# Tuning a minibinder against a Planktothrix glycosyltransferase, swap by swap

The target sequence comes from a glycosyltransferase 61 catalytic domain-containing protein of Planktothrix agardhii: MGRCFNICCYDFRGSVLLVPSPVHWSHLKSSKWGVNFIKNKFLSPSINSNNYSRRIYISRQNANCRKVINESEFLPFLETLGFQTLCLEYLPFQEQVGYFANAEIIIALHGSGLTNLVFCRPNTKVIEFLFPEWETSYYWQLCNIVGCEYYCCVGEPIDDEGLNFIPIFDNIKIKSYTIIELLKIAKVIN

The starting design is a 94-residue minibinder: GLSEDELAAEAVQMMVQALMEMPQTPEYKENYDEDEDEDDKELGKAFLKFLKKKFKKNLDEDSLEGKVLKKLKKIDEDDDDAFESILKAVEDVI

Predicted starting complex, target first:
């Protein structure tokens, strides 16, 4: 159960892209029941879906570290596809729940805001950006319990001008080509 | 100190983490249609026992986990409505 997938998603040469294999995980009855119980307690049935974008990108652009520093290279493209960029720290929790409950696709950097995936509908598509050397399957496992389609790639570390890279504090870049390929694999674009 | 909104978010994070750590029972392995209601009761009891064990290691009585543990200790481990009782205990803390 604690198995970690080895994920390399640069130019896809020799890389392994994590593809969901949900059959075994999707039959874990107690986890599914617990997820539904959490939804029943915290998800309001009166949430008006017309107020929430169905395509969201979760940004940490206002964080001091551990962020995607080249968002300007791909956010305009995502906007042409209907993505709304969100900084969760600026939203009340109930608004965060509303966005996750109504999303058809979520693109996000790894982070504790992805706990909100518990509110997603089955078959919601999730693309997670992972930090190098800190790749974890935690949100992949949560997606399997909820019934989301999970995809991921590993970001590139930033050259700190001759200083040692410290993975847990450093920023990453995500190549636009990688995002485009993930969107094609997830069948969001052709 | 924390707002009601922040406490709700923290409670969801705590519950999701606990649920992800709980030992799982494969759905297909059981006699699915015959015992569905009894399976839900047993799952709730197992979750209660798991939470008590998980939070027992928390030394900070003023944390969310410590306050929840105090309320969980008052719940009968044979409670057929254990899931509801757990959620009520969490709600009462936040």

The site is mostly helical. The binder's first helix lies along a largely hydrophobic surface that includes target Ile38, Phe42, Phe93, Val118, Phe119 and Leu142. Its fourth helix meets target Trp33, Phe37 and Lys41, while its loop region and second helix approach a polar edge around target Lys29 and Ser30. All structures and binding outcomes here come from computation, not from measurement.

## 1. What does Val12Ala do in the first helix?

The swap is predicted to be neutral. Binder Val12 sits against target Phe42, Phe93 and Phe119, and the shorter alanine lets go of Phe119. That contact apparently adds little as valine makes it. The starting design stays.

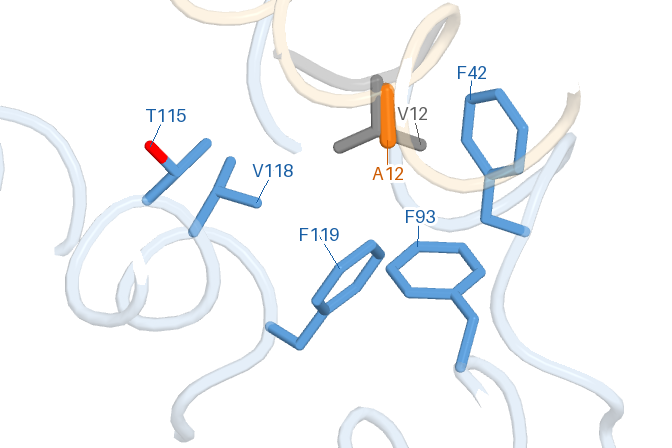
Val12Ala near target Phe42, Phe93 and Phe119, with the old side chain in gray, the new one in orange and target residues in blue. Dashes in these pictures mark polar contacts in a single prediction; the description keeps to bonds found in a majority of the models.

## 2. How does Ala9Asn + Asp40Glu fare?

This mutant is expected to enhance affinity and becomes the best design so far. In the binder's second helix, Asp40 only grazes target Lys29 and Trp33, whereas glutamate, one methylene longer, rests against Trp33 and Phe37.

In the first helix, Asn9 touches target Phe93 as alanine did, while binder Asp5 and Gln13 gain hydrogen bonds to the backbone of target Gln94 and Ser112, respectively. Either swap could be responsible for the gain.

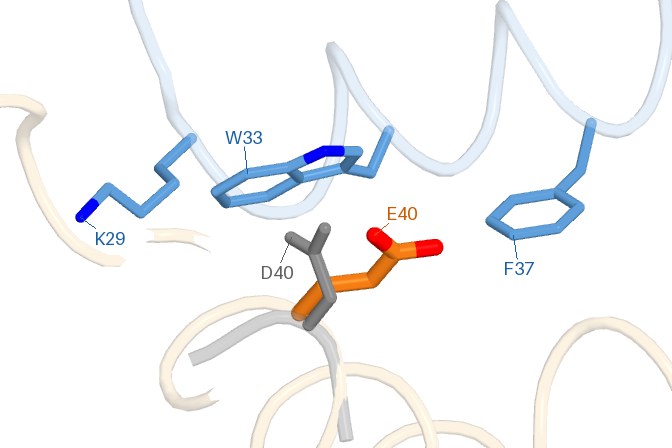
Asp40Glu beside target Lys29, Trp33 and Phe37.

## 3. What happens with Leu19Lys + Val90Leu?

The mutant is far less likely to bind, by the model, and is dropped. Binder Leu19, in the first helix, lies against target Ser31, Gly34 and Val35, while Val90, in the fourth, just brushes target Phe42. The mutant cannot be placed reliably, so its contacts are unknown. Burying a lysine's charge is a plausible cost, but the larger residue at 90 may matter too.

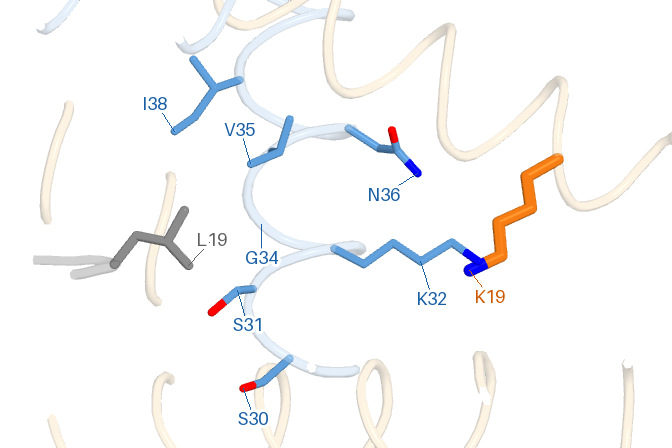
Leu19Lys, overlaid on the earlier design's pose, near target Ser31, Gly34 and Val35.

## 4. Does the hydroxyl of Phe83Tyr matter?

It is expected to leave affinity about the same. Binder Phe83, in the fourth helix, leans on target Trp33 and Phe37. Tyrosine keeps those aromatic partners and adds target Gly34, suggesting that the shared ring does the work. Phe83 is retained.

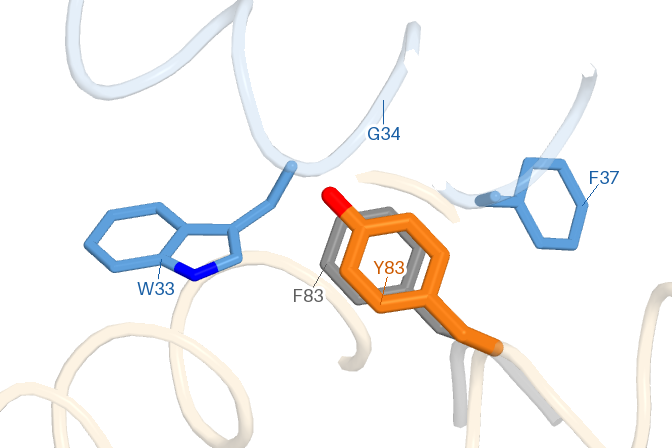
Phe83Tyr with target Trp33, Gly34 and Phe37.

## 5. What does a ring bring in Leu19Phe?

The change is predicted to be neutral, so Leu19 remains. Phenylalanine keeps target Gly34, trades Val35 for Ile38 and hydrogen-bonds to Ser31 through its own backbone. Elsewhere, binder Glu40 loses target Phe37. A larger hydrophobic side chain seems to fit here without a net advantage.

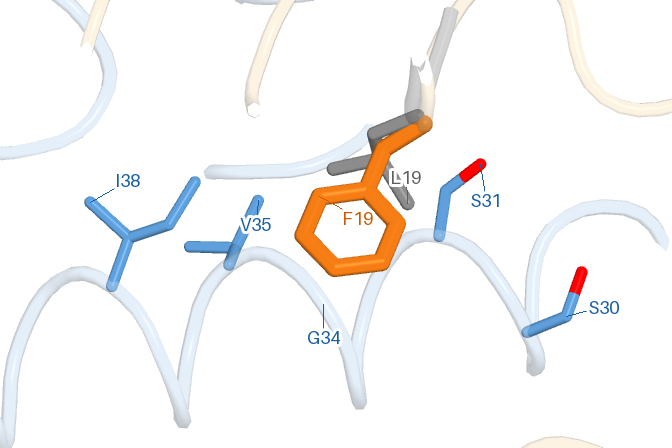
Leu19Phe next to target Ser31, Gly34, Val35 and Ile38.

## 6. How does Val90Tyr play out in the fourth helix?

It is expected to reduce affinity and is not kept. Valine's faint contact with target Phe42 gives way to a tyrosine with no consistent target partner, and binder Glu40 loses target Phe37. That same loss accompanies the neutral Leu19Phe, so the contacts do not readily explain the drop.

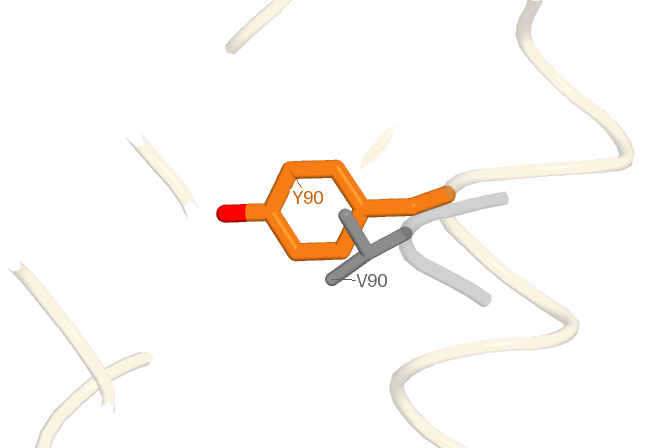
Val90Tyr, with the old binder overlaid on the new pose and no target residue close enough to draw.

## 7. What comes of Glu38Ile + Leu87Phe?

The pair is predicted to be beneficial, and both swaps carry forward. In the fourth helix, Leu87 contacts target Phe37 and Lys41. Phenylalanine keeps these and reaches Phe42, a plausible fit of one aromatic ring among others.

The binder's loop position 38 has no lasting target contact before or after. Elsewhere, hydrogen bonds form from the binder's Leu19 backbone to target Ser31 and from binder Tyr28 to target Ser30, and binder Asp37 gains a salt bridge with target Lys29. This mutant alone cannot separate the two swaps.

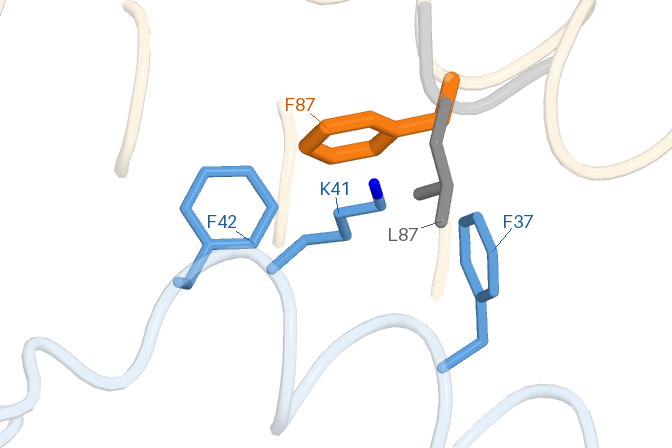
Leu87Phe among target Phe37, Lys41 and Phe42.

## 8. What is the effect of Asp5Glu + Val16Phe?

These first-helix swaps are predicted to be strongly deleterious together and are discarded. Binder Asp5 sits by target Pro92 and Phe93, hydrogen-bonding to the backbone of Phe93 and Gln94. Binder Val16 nestles against target Thr115, Val118 and Leu142. The mutant has no trustworthy bound arrangement. The ring may crowd valine's space, or the longer acid may disrupt the hydrogen bonds.

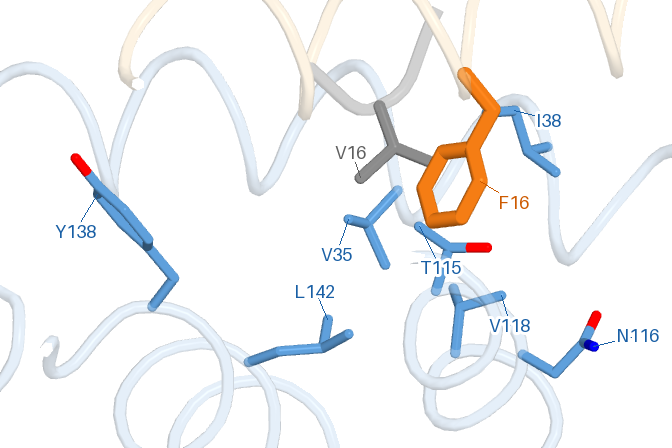
Val16Phe with target Thr115, Val118 and Leu142.

## 9. What if Phe87Leu restores the original residue?

The reversal is expected to reduce affinity, so Phe87 stays. Leucine still touches target Phe37 and Lys41 but loses Phe42, and the polar links gained in mutant 7 disappear. Binder Ile38 is still present and now touches target Lys29. The comparison therefore isolates a benefit of Phe87, probably tied to its longer reach.

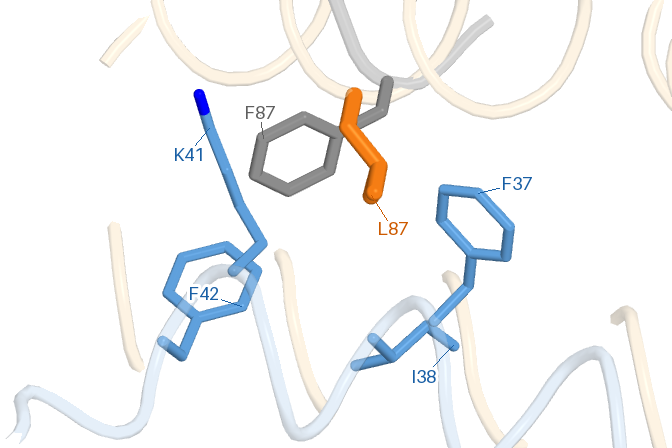
Phe87Leu beside target Phe37, Ile38, Lys41 and Phe42.

## 10. How does Phe87Tyr compare?

This mutant is about as likely to bind, by the model, and Phe87 is kept. Tyrosine also spans target Phe37, Lys41 and Phe42. The polar links from mutant 7 vanish again, while other contacts appear, including binder Met15 with target Phe42. Since both leucine and tyrosine lose those links, the ring is the likelier source of the advantage at 87.

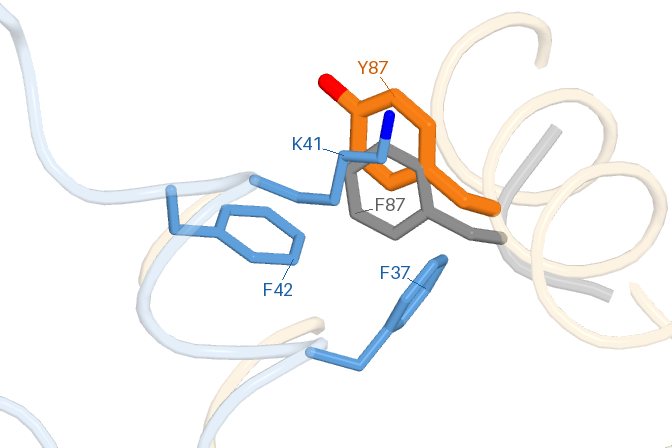
Phe87Tyr against target Phe37, Lys41 and Phe42.

## 11. What does an extra carbon do in Val12Leu?

It is expected to enhance affinity, giving a new best design so far. Leucine holds on to target Phe42, Phe93 and Phe119 and extends to Thr115, Asn116 and Val118. The binder shifts, with its Val16 leaving target Leu142 and its Gln13 losing the hydrogen bond to target Ser112. Alanine and valine fare alike here, perhaps because both leave empty a space that leucine fills.

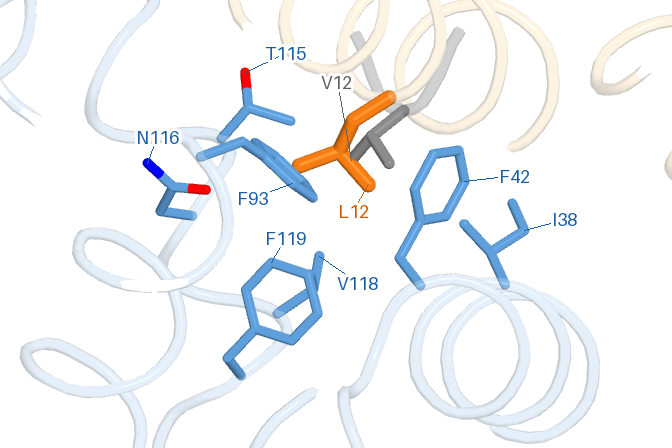
Val12Leu amid target Phe42, Phe93, Thr115, Asn116, Val118 and Phe119.

## 12. Where does Ala8Met + Gln17Met lead?

The combination is predicted to be neutral, and neither first-helix swap is adopted. Met8 adds target Phe42 to alanine's contact with Phe93. Met17 settles against target Tyr138, which glutamine only skimmed, and hydrogen-bonds to it through the binder backbone. Extra contact does not guarantee a better prediction, possibly because ordering flexible side chains has a cost.

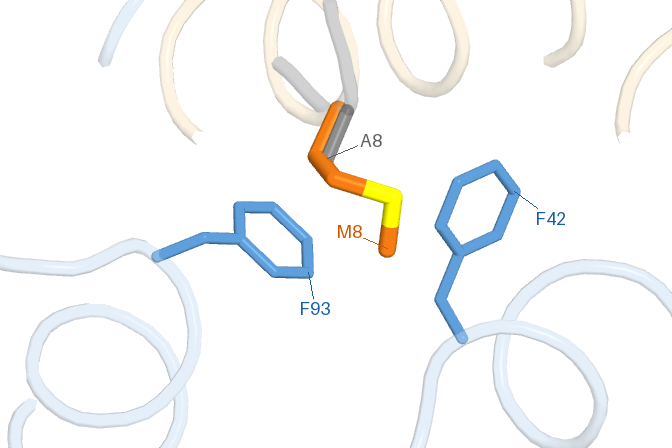
Ala8Met near target Phe42 and Phe93.

## 13. What changes with Gln24Thr + Leu43Gln?

The mutant is less likely to bind, by the model, and is set aside. At the end of the first helix, Thr24 keeps glutamine's contact with target His27 but loses Ser30. In the second helix, Gln43 replaces leucine's packing against target Ser30 and Trp33 with a hydrogen bond to Ser30. Binder Ala11 also loses target Phe42. Giving up nonpolar contact with tryptophan may be a poor trade, though neither swap is tested alone.

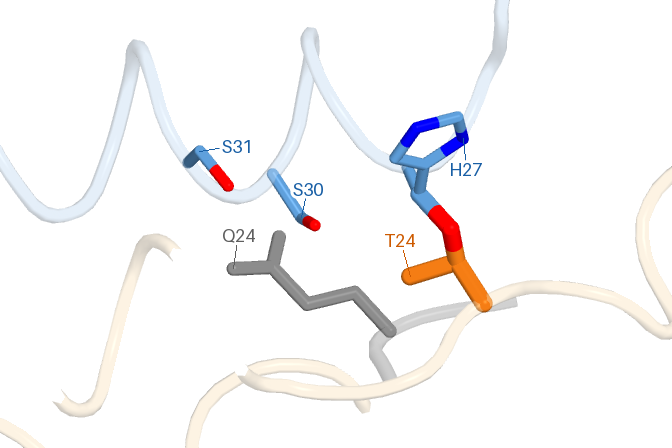
Gln24Thr alongside target His27, Ser30 and Ser31.

## 14. How does the site respond to Leu19Tyr + Phe87Arg?

The pair is expected to reduce affinity sharply and is rejected. Tyr19 hydrogen-bonds to the backbone of target Ser30 and Gly34 but gives up leucine's contacts with target Val35 and Ile38. Arg87 keeps target Phe42 and loses Lys41, while binder Glu84 loses both its contact with target Phe37 and its salt bridge to Lys41. A positive charge near that lysine could be to blame, as could the lost hydrophobic packing at 19.

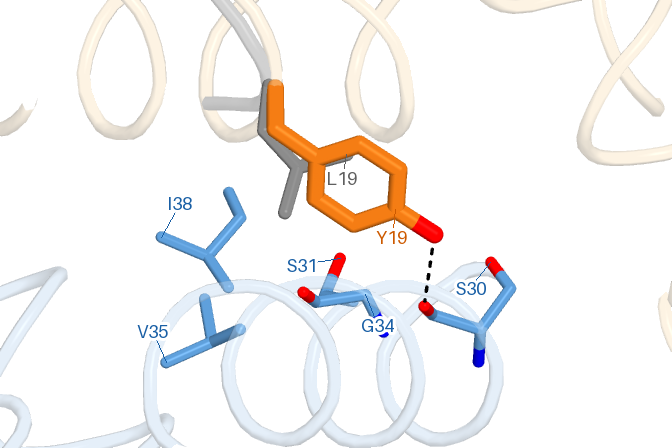
Leu19Tyr with target Ser30, Ser31, Gly34, Val35 and Ile38.

## 15. Does Met15Leu make a difference?

It is predicted to be beneficial and is kept. Both side chains contact target Ile38 from the first helix. Binder Glu30 gains a hydrogen bond to target Ser30, while binder Val16 and Gln24 lose target Ile38 and His27, respectively. The less flexible leucine may fit more readily, but the contacts offer no clear explanation.

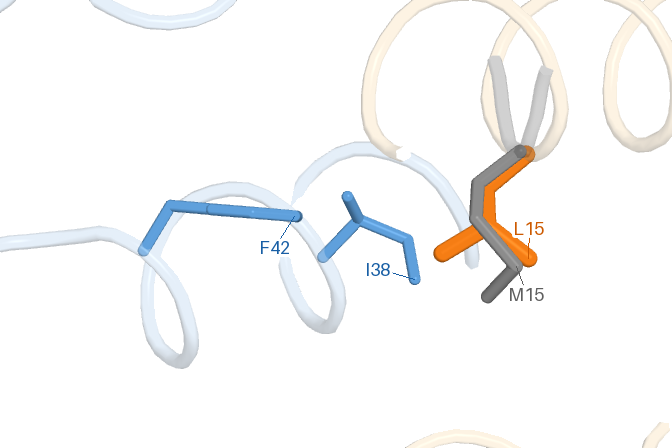
Met15Leu beside target Ile38 and Phe42.

## What does this target want from a binder?

The best design overall carries Ala9Asn + Val12Leu + Met15Leu + Glu38Ile + Asp40Glu + Leu87Phe. By the model, it is far more likely to bind than the start, and its interface is predicted with confidence.

Its sequence is: GLSEDELANEALQMLVQALMEMPQTPEYKENYDEDEDIDEKELGKAFLKFLKKKFKKNLDEDSLEGKVLKKLKKIDEDDDDAFESIFKAVEDVI

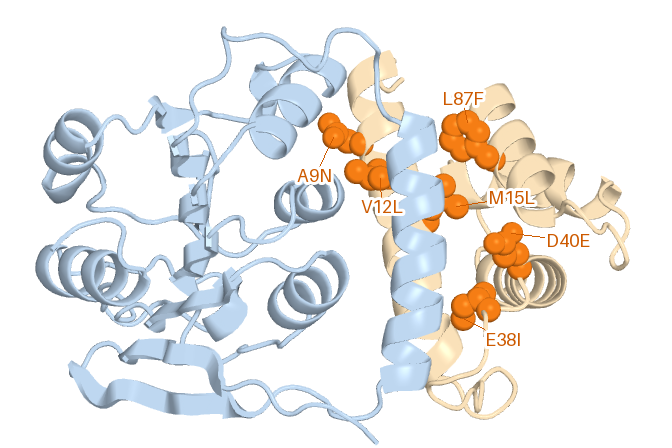
The final complex, with the target in pale blue, the binder in pale orange and side chains that differ from the start as orange spheres.

The predictions favor an aliphatic face on the binder's first helix. Leu12 reaches into the patch around target Phe42, Phe93 and Phe119, and Leu15 meets target Ile38, each improving the prediction as a single swap. Binder Val16, Leu19 and Met20 continue that face, with phenylalanine tolerated at 19. On the fourth helix, phenylalanine or tyrosine suits both position 87, against target Lys41 and Phe42, and position 83, against target Trp33 and Phe37. Binder Ile38, Glu40 and Leu43 end up gathered around target Trp33, although their separate contributions are untested.

The predictions disfavor leucine in place of the ring at binder position 87, and tyrosine at 90. Paired swaps give less certain warnings against charged or polar replacements at 19 and 43, arginine at 87 and a bulky ring at 16. Overall, they favor hydrophobic side chains sized to the space the target offers.